The target is a PqqD family protein from Lachnospiraceae, possibly a single domain of it.

Target sequence: MKRYQLRYAAGTYWLSDTNPEGSVIPRPLELNETATEIWKMLEDGKKTEEIAEIFSEGNEGQKKEIQHDIEQFIDQLRQNNIDI

Starting antibody Fv, numbered sequentially along each chain: VH: DVQLQESGPSLVKPSQTLSLTCSVTGDSITGNDVSWIRKFPGNRLEYMGYVDDDGSTIYNPSLKSRISITRDTSKNQYYLDLNSVTTEDTATYYCANNAIVYWGQGTLVTVSA VL: DIVLTQSPATLSVTPGNSVSLSCRASQSVGYFLHWYQQKSHESPRLLIKAASSQASGIPSRFSGSGSGTDFTLSINSVETEDFGMYFCQQDLGEPKTFGGGTKLEIK

Modelled complex:
């Protein structure tokens, strides 16, 4: 069972940390559409460079900016105890 | 934003099929799922089921023998059919997006001889 | 089905006072408990999503708390426009279910 699962609820996506049969589930992290797509690609094992290439659609300047934004998103995940 | 509106008859006889239409408009509704919810006299809400953008359905088990939810993607319309109604099916019927964020105005359907 | 029990069934309050509404689930729903308001002759309106996140356009006097089986909706300084029905709803378990509602009325 994967530790982190996406759930669509109340109009948005929530990234949940599933506990092994514990009585308390940590609060899920709300993700916007872009963050949800990035998460799915990270979960598939894509590197930040690959994800940035997909979003930039070949624009080299945008690729570097997008890669930086993705790395900041990963840092935010880690600050919320989501280790990817 | 999404807007939903229910339409259909306000009076249905027992043993007949209740048929309602949900018309959906709005900027963010492409490929959306629609749910049907009803509110009985006395304010009890019941989730009835939904249809997703590929036509797959999930129904409340309490209704699964009588309910059909379908869609016409070319019209952005979603349909509820509830077979073999009784007076216990008298309720206000709502359609909502699958996330149950946007609700229609609701339509009262009375089942009476 | 996961049963959501709301209490009290009716709550009378003088405008300006604060209230708390309870929703208890028959089994854990984690954080996937949502709150709706329904005024007379209106459709339900999402107030709180995922236990404590305020929905778009909802006044800050509405807040939610809880997880698992015990949830609270708080209304700080009730205004006359707040009277009506309040429902909790869970979508962790199938089928999705609603609580029986709390009627908030003027004292």
């Amino acid at each position: 069972m994967k530790r982190y699962q996406l759930r669509y609820a109340a109009g948005t996506y929530w990234l949940s940390d599933t506990n092994p049969e514990g009585s308390v589930i940590p609060r899920p992290l709300e993700l916007n559409e872009t963050a949800t797509e990035i998460w799915k690609m990270l979960e598939d094992g894509k590197k930040t460079e690959e994800i940035a290439e997909i979003f930039s659609e070949g624009n080299e300047g945008q690729k570097k900016e997008i890669q930086h934004d993705i790395e900041q998103f990963i840092d935010q995940l880690r600050q919320n105890n989501i280790d990817i | 934003d999404v807007q939903l509106q229910e339409s259909g008859p306000s009076l249905v006889k027992p043993s007949q099929t209740l048929s309602l239409t949900c018309s959906v408009t709005g900027d963010s509704i492409t490929g959306n799922d629609v749910s049907w919810i009803r509110k009985f006299p006395g304010n009890r809400l019941e989730y009835m089921g939904y249809v997703d953008d590929d036509g797959s359905t999930i129904y409340n088990p309490s209704l699964k023998s009588r309910i059909s939810i379908t869609r016409d993607t070319s019209k952005n319309q979603y349909y509820l059919d509830l077979n073999s109604v009784t007076t216990e099916d008298t309720a206000t019927y709502y359609c909502a997006n699958n996330a149950i964020v946007y609700w229609g105005q609701g339509t009262l359907v009375t089942v009476s001889a | 089905d996961i049963v959501l029990t709301q209490s009290p069934a009716t709550l009378s309050v003088t405008p300006g006072n604060s209230v708390s509404l309870s929703c208890r689930a028959s089994q854990s729903v984690g954080y996937f408990l949502h709150w709706y308001q329904q005024k007379s002759h209106e459709s339900p309106r999402l107030l709180i999503k995922a236990a404590s996140s305020q929905a778009s356009g909802i006044p800050s006097r509405f807040s939610g708390s809880g997880s698992g089986t015990d949830f609270t909706l708080s209304i700080n300084s009730v205004e006359t426009e707040d009277f009506g029905m309040y429902f909790c709803q869970q979508d962790l378990g199938e089928p999705k279910t609603f609580g029986g509602g709390t009627k908030l009325e003027i004292k």

Every structure and effect on binding described here is a computed prediction, and none has been measured.

## Round 1: VL 32, 52 and 53

Against the target, the VL F32V/S52P/S53T variant is predicted to perform far worse than the parent, which is the starting design. In the parent, VL Phe32 in CDR-L1 lies against target Arg7, Ala9, Trp14 and Pro28, while VL Ser52 and Ser53 in CDR-L2 both hydrogen-bond to target Arg27. The variant cannot be placed reliably, so its contacts are unknown. Valine offers less surface than phenylalanine, and proline constrains the backbone, but no single substitution can be blamed.

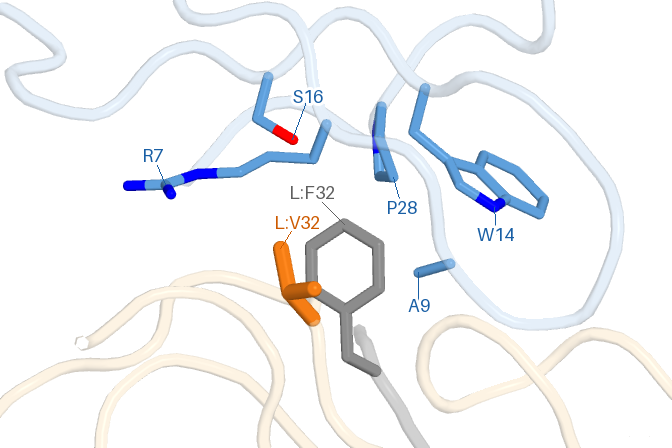
VL F32V beside target Arg7, Ala9, Trp14, Ser16 and Pro28, with the old side chain gray, the new one orange and the target's residues blue. Only one of the repeated predictions is pictured each time, with dashes for its possible hydrogen bonds; the discussion ignores those that don't recur across predictions.

## Round 2: VL 30

Predicted affinity following VL G30I turns out lower. VL Gly30 in CDR-L1 has no consistent contact, and isoleucine only grazes target Ile25. That hardly explains the loss, although the loop may need glycine's backbone freedom.

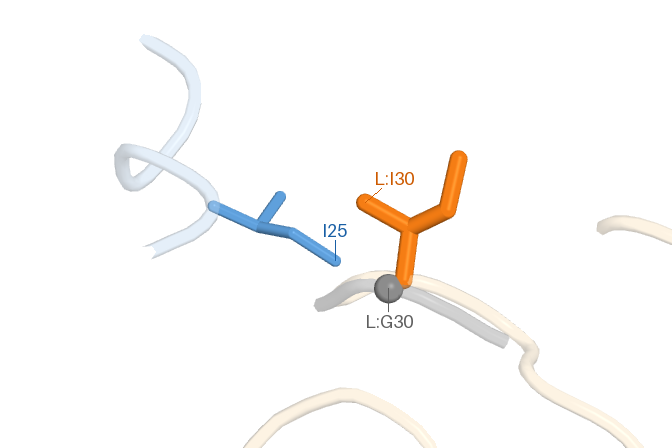
VL G30I near target Ile25.

## Round 3: VL 32

Against the target, the VL F32W form is expected to outperform the parent, and it becomes the new parent. Tryptophan meets the same target residues as phenylalanine: Arg7, Ala9, Trp14 and Pro28. Its larger ring system probably covers this patch more fully, since an arginine's flat tip, another indole and a proline ring are all good partners for an aromatic face. Nearby, VL Ser53 gains a hydrogen bond to target Glu30, and VL Asp91 gains a salt bridge to target Arg7.

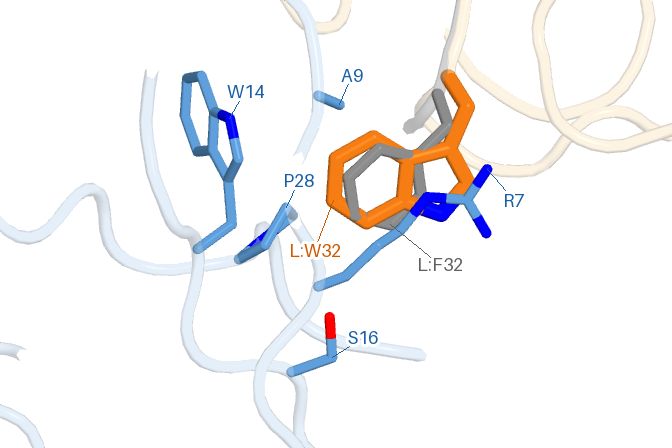
VL F32W among target Arg7, Ala9, Trp14, Ser16 and Pro28.

## Round 4: VL 92

The VL L92Y variant is predicted to perform on par with the parent, which stays in place. Leucine and tyrosine at this CDR-L3 position both only brush target Arg7. The VL Asp91 salt bridge disappears without evident cost.

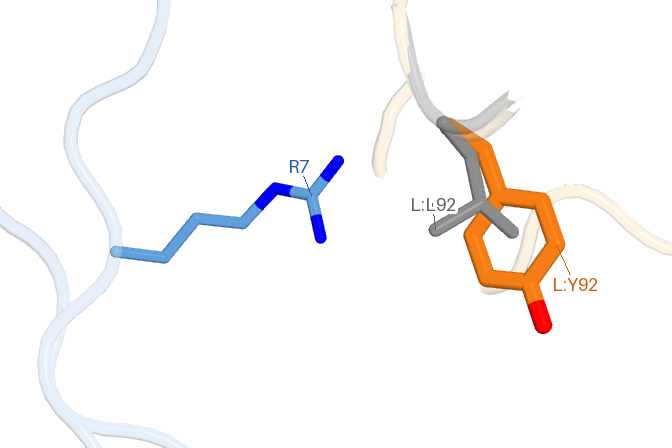
VL L92Y near target Arg7.

## Round 5: VH 33 and 99, VL 53

Computed affinity following VH D33Y/A99S with VL S53A is essentially unchanged. VH 33 in CDR-H1 makes no lasting contact as either residue. In CDR-H3, VH Ser99 keeps alanine's packing against target Tyr8 and Ala10 and adds a hydrogen bond to the backbone of target Gly11. VL Ala53 still touches target Trp14 but cannot hydrogen-bond to target Glu30, and VL Ala50 loses its backbone hydrogen bond to target Arg27. These gains and losses may cancel, or each may matter little.

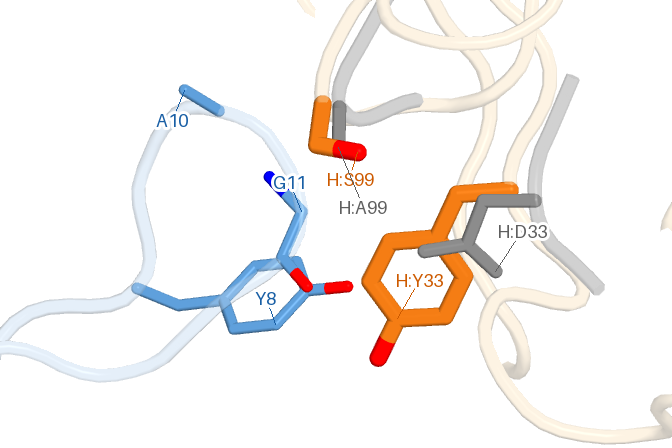
VH A99S and D33Y, with target Tyr8, Ala10 and Gly11.

## Round 6: VL 53

In the predictions, the VL S53V form does about as well as the parent. Valine keeps serine's contact with target Trp14, but the hydrogen bond to target Glu30 goes, as does the one from VL Ala50 to target Arg27. With only one substitution involved, this is better evidence that both bonds are dispensable.

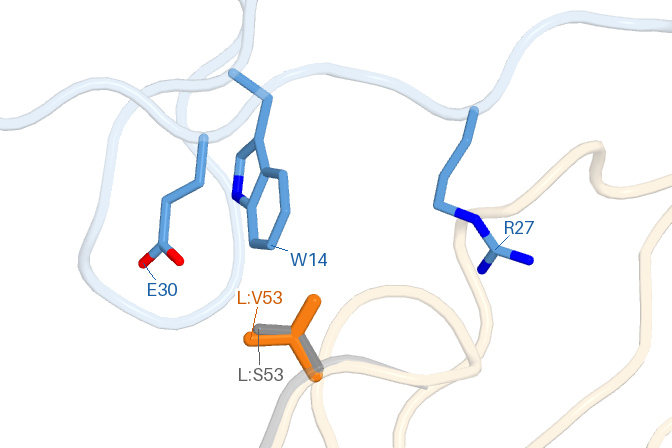
VL S53V near target Trp14, Arg27 and Glu30.

## Round 7: VH 99, VL 31 and 50

Against the target, the variant combining VH A99S with VL Y31W/A50E is predicted to perform worse than the parent. VL Tyr31 in CDR-L1 lies along the target loop from Ile25 to Pro28 and hydrogen-bonds to the Ile25 backbone. Tryptophan loses Ile25 and bonds to the Pro26 backbone instead. VL Glu50 keeps alanine's contacts but puts a charge against target Trp14, and VL Ser53 switches its hydrogen bond from target Glu30 to Arg27.

VH Ser99 behaves as it does in round 5, so suspicion falls on the VL substitutions, though neither is tested alone.

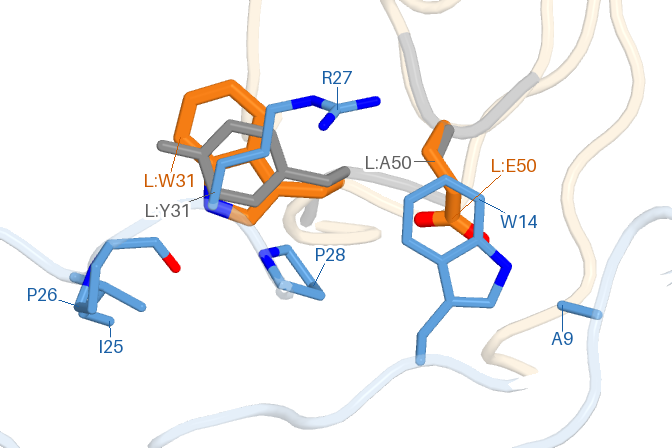
VL Y31W and A50E beside target Ala9, Trp14 and the Ile25 to Pro28 loop.

## Round 8: VL 91

Modelled affinity following VL D91I turns out lower. Isoleucine at this CDR-L3 position keeps the backbone hydrogen bond to target Arg7 but replaces the salt bridge with packing. VH Ala99 shifts from target Ala10 to Ala9, VH Asn98 gains a backbone hydrogen bond with target Gly11, and VL Ser53 lets go of target Glu30.

Round 4 loses the same salt bridge harmlessly, so that alone is a poor explanation. A branched, nonpolar side chain may fit badly beside the arginine and disturb its neighbours.

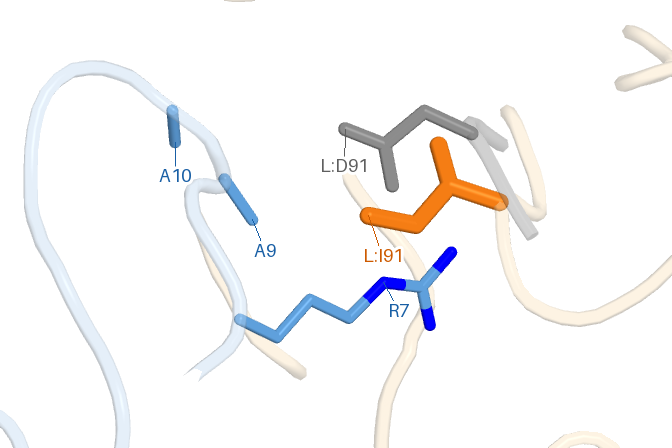
VL D91I near target Arg7, Ala9 and Ala10.

## Round 9: VL 53

Against the target, the VL S53R form is expected to match the parent. Arginine touches target Trp14 and turns serine's hydrogen bond with target Glu30 into a salt bridge, while VL Ala50 again loses its bond to target Arg27. A new charge pair need not help, perhaps because both partners must give up water to form it.

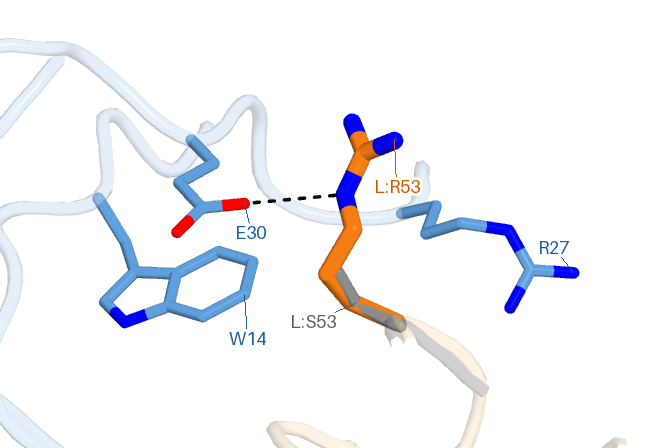
VL S53R near target Trp14, Arg27 and Glu30.

## Round 10: VL 34, 53 and 92

The VL H34I/S53Q/L92W variant is predicted to perform far worse than the parent. In the parent, VL His34 at the end of CDR-L1 rests on target Ala10, VL Ser53 meets target Trp14 and Glu30, and VL Leu92 skims target Arg7. No dependable binding arrangement emerges for the variant. Positions 53 and 92 have accepted other residues, which makes H34I a plausible but unconfirmed cause.

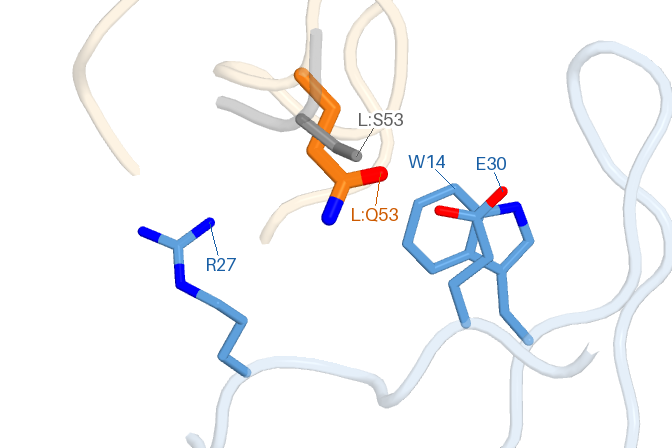
VL S53Q near target Trp14, Arg27 and Glu30.

## Round 11: VL 49

Predicted affinity following VL K49R stays about the same. At this framework position, both lysine and arginine pack against target Ala10 and Trp14 and form a salt bridge with target Glu30. Each offers a long hydrocarbon stem with a positive tip, which probably makes them interchangeable.

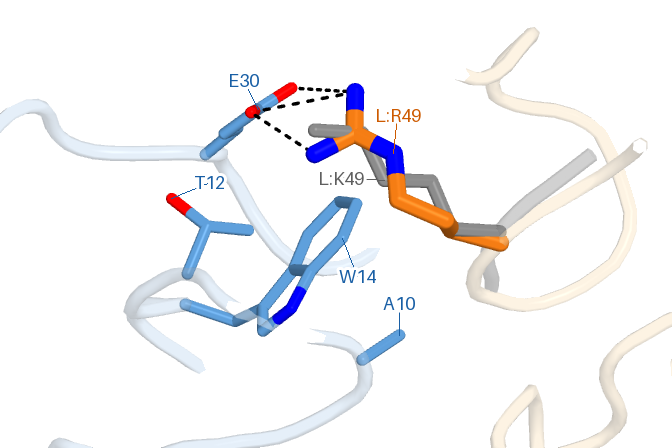
VL K49R among target Ala10, Thr12, Trp14 and Glu30.

## Round 12: VL 52, 92 and 93

Against the target, the VL S52F/L92Y/G93T form is modelled as better than the parent, and all three substitutions carry forward. VL Phe52 trades serine's hydrogen bond to target Arg27 for packing against target Trp14, Arg27 and Pro28. VL Tyr92 only brushes target Arg7, and VL 93 makes no consistent contact as glycine or threonine. The gain comes despite the loss of the VL His34 contact with target Ala10 and the hydrogen bonds from VL Ala50 and Ser53.

Since L92Y alone is neutral, the likeliest source is a second aromatic ring on the patch that VL Trp32 already touches. S52F is not isolated, however, and G93T could act through loop shape.

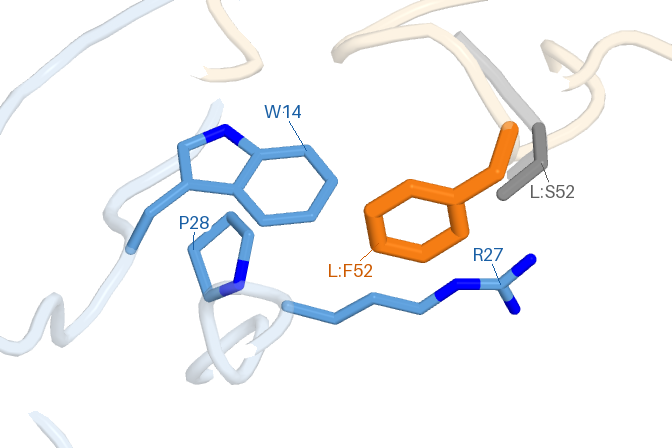
VL S52F beside target Trp14, Arg27 and Pro28.

## Round 13: VH 99

The VH A99Y variant is predicted to perform on par with the new parent, which is retained. Tyrosine keeps alanine's contact with target Tyr8 but loses target Ala10, while neighbouring VH Asn98 gains hydrogen bonds to target Tyr8 and Gly11. CDR-H3 seems to accommodate the ring without net benefit.

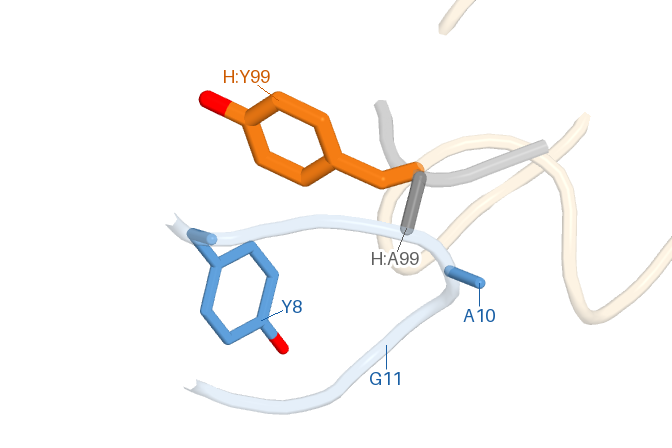
VH A99Y near target Tyr8, Ala10 and Gly11.

## Round 14: VH 57

Computed affinity following VH T57A is about unchanged. Neither residue at this CDR-H2 position holds a contact with the target, so there is probably little to gain or lose.

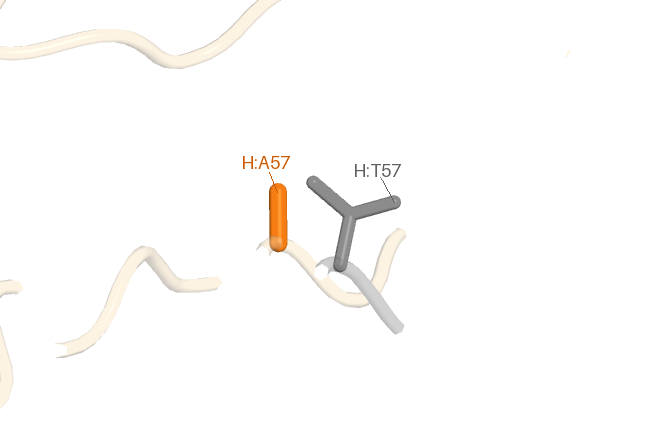
VH T57A, with no target residue close enough to draw.

## Round 15: VH 54, 58 and 100

Against the target, the VH D54K/I58F/I100L form is expected to perform much like the parent. VH 54 and 58 in CDR-H2 and VH 100 in CDR-H3 have no stable contact before or after, which may be why even a charge reversal passes unnoticed. Elsewhere, VL His34 and Ser53 regain contact with target Ala10 and Trp14 respectively, and VH Ala99 loses target Tyr8.

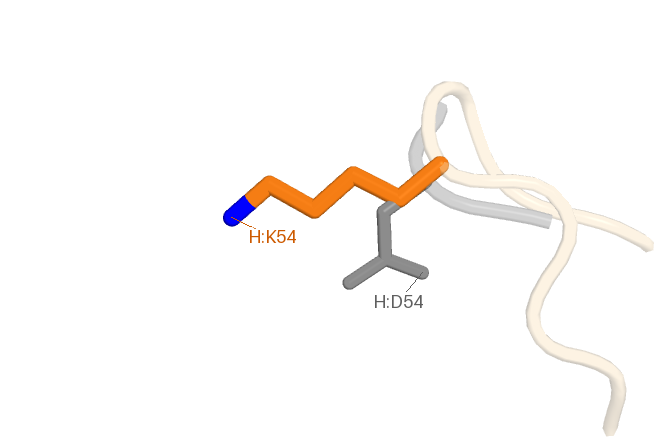
VH D54K, with no target residue near enough to show.

## Round 16: VH 52

The VH D52S variant is predicted to perform about as well as the parent. Neither aspartate nor serine engages the target, again suggesting that CDR-H2 lies outside the interface.

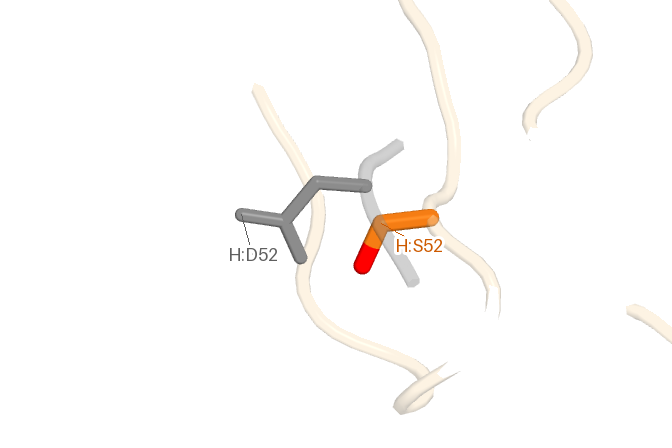
VH D52S, with no target residue close by.

## The resulting design

The best design is the one from round 12, carrying VL F32W/S52F/L92Y/G93T and an unchanged VH. It is predicted to bind better than the starting design, with moderate confidence in the modelled interface.

Final sequence: VH: DVQLQESGPSLVKPSQTLSLTCSVTGDSITGNDVSWIRKFPGNRLEYMGYVDDDGSTIYNPSLKSRISITRDTSKNQYYLDLNSVTTEDTATYYCANNAIVYWGQGTLVTVSA VL: DIVLTQSPATLSVTPGNSVSLSCRASQSVGYWLHWYQQKSHESPRLLIKAAFSQASGIPSRFSGSGSGTDFTLSINSVETEDFGMYFCQQDYTEPKTFGGGTKLEIK

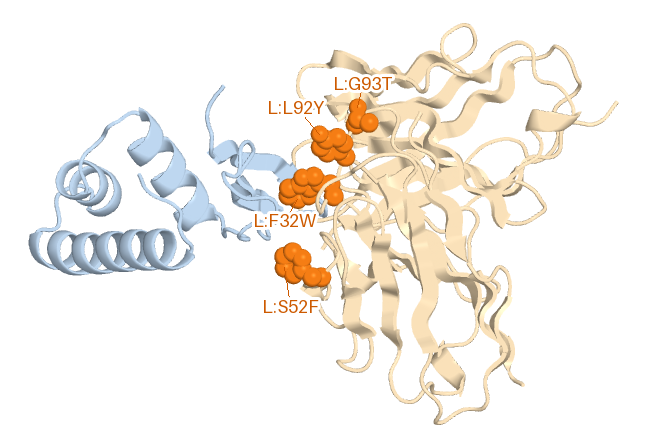
The whole final complex, with the target pale blue, the binder pale orange and side chains that differ from the start as orange spheres.

## What the predictions favor

The predictions favor aromatic cover over target Trp14 and Pro28 and the nearby Arg7 and Arg27. Tryptophan at VL 32 has the clearest support, while the case for phenylalanine at VL 52 rests on a combined change.

Around these, they favor keeping VL Tyr31 along the target's Ile25 to Pro28 loop, a small residue at VL 50, lysine or arginine at VL 49 facing target Glu30, and aspartate at VL 91 beside target Arg7. VH Ala99 and Val101 cover target Ala10, and VH Thr30 and Ala99 meet target Tyr8. Added polar contacts at VL 53 or around VH 99 bring no predicted gain, nor do the CDR-H2 substitutions tried.

The predictions disfavor isoleucine at VL 30 or 91. They also argue against the combinations containing VL F32V/S52P, Y31W/A50E or H34I, although the harmful substitution in each remains uncertain.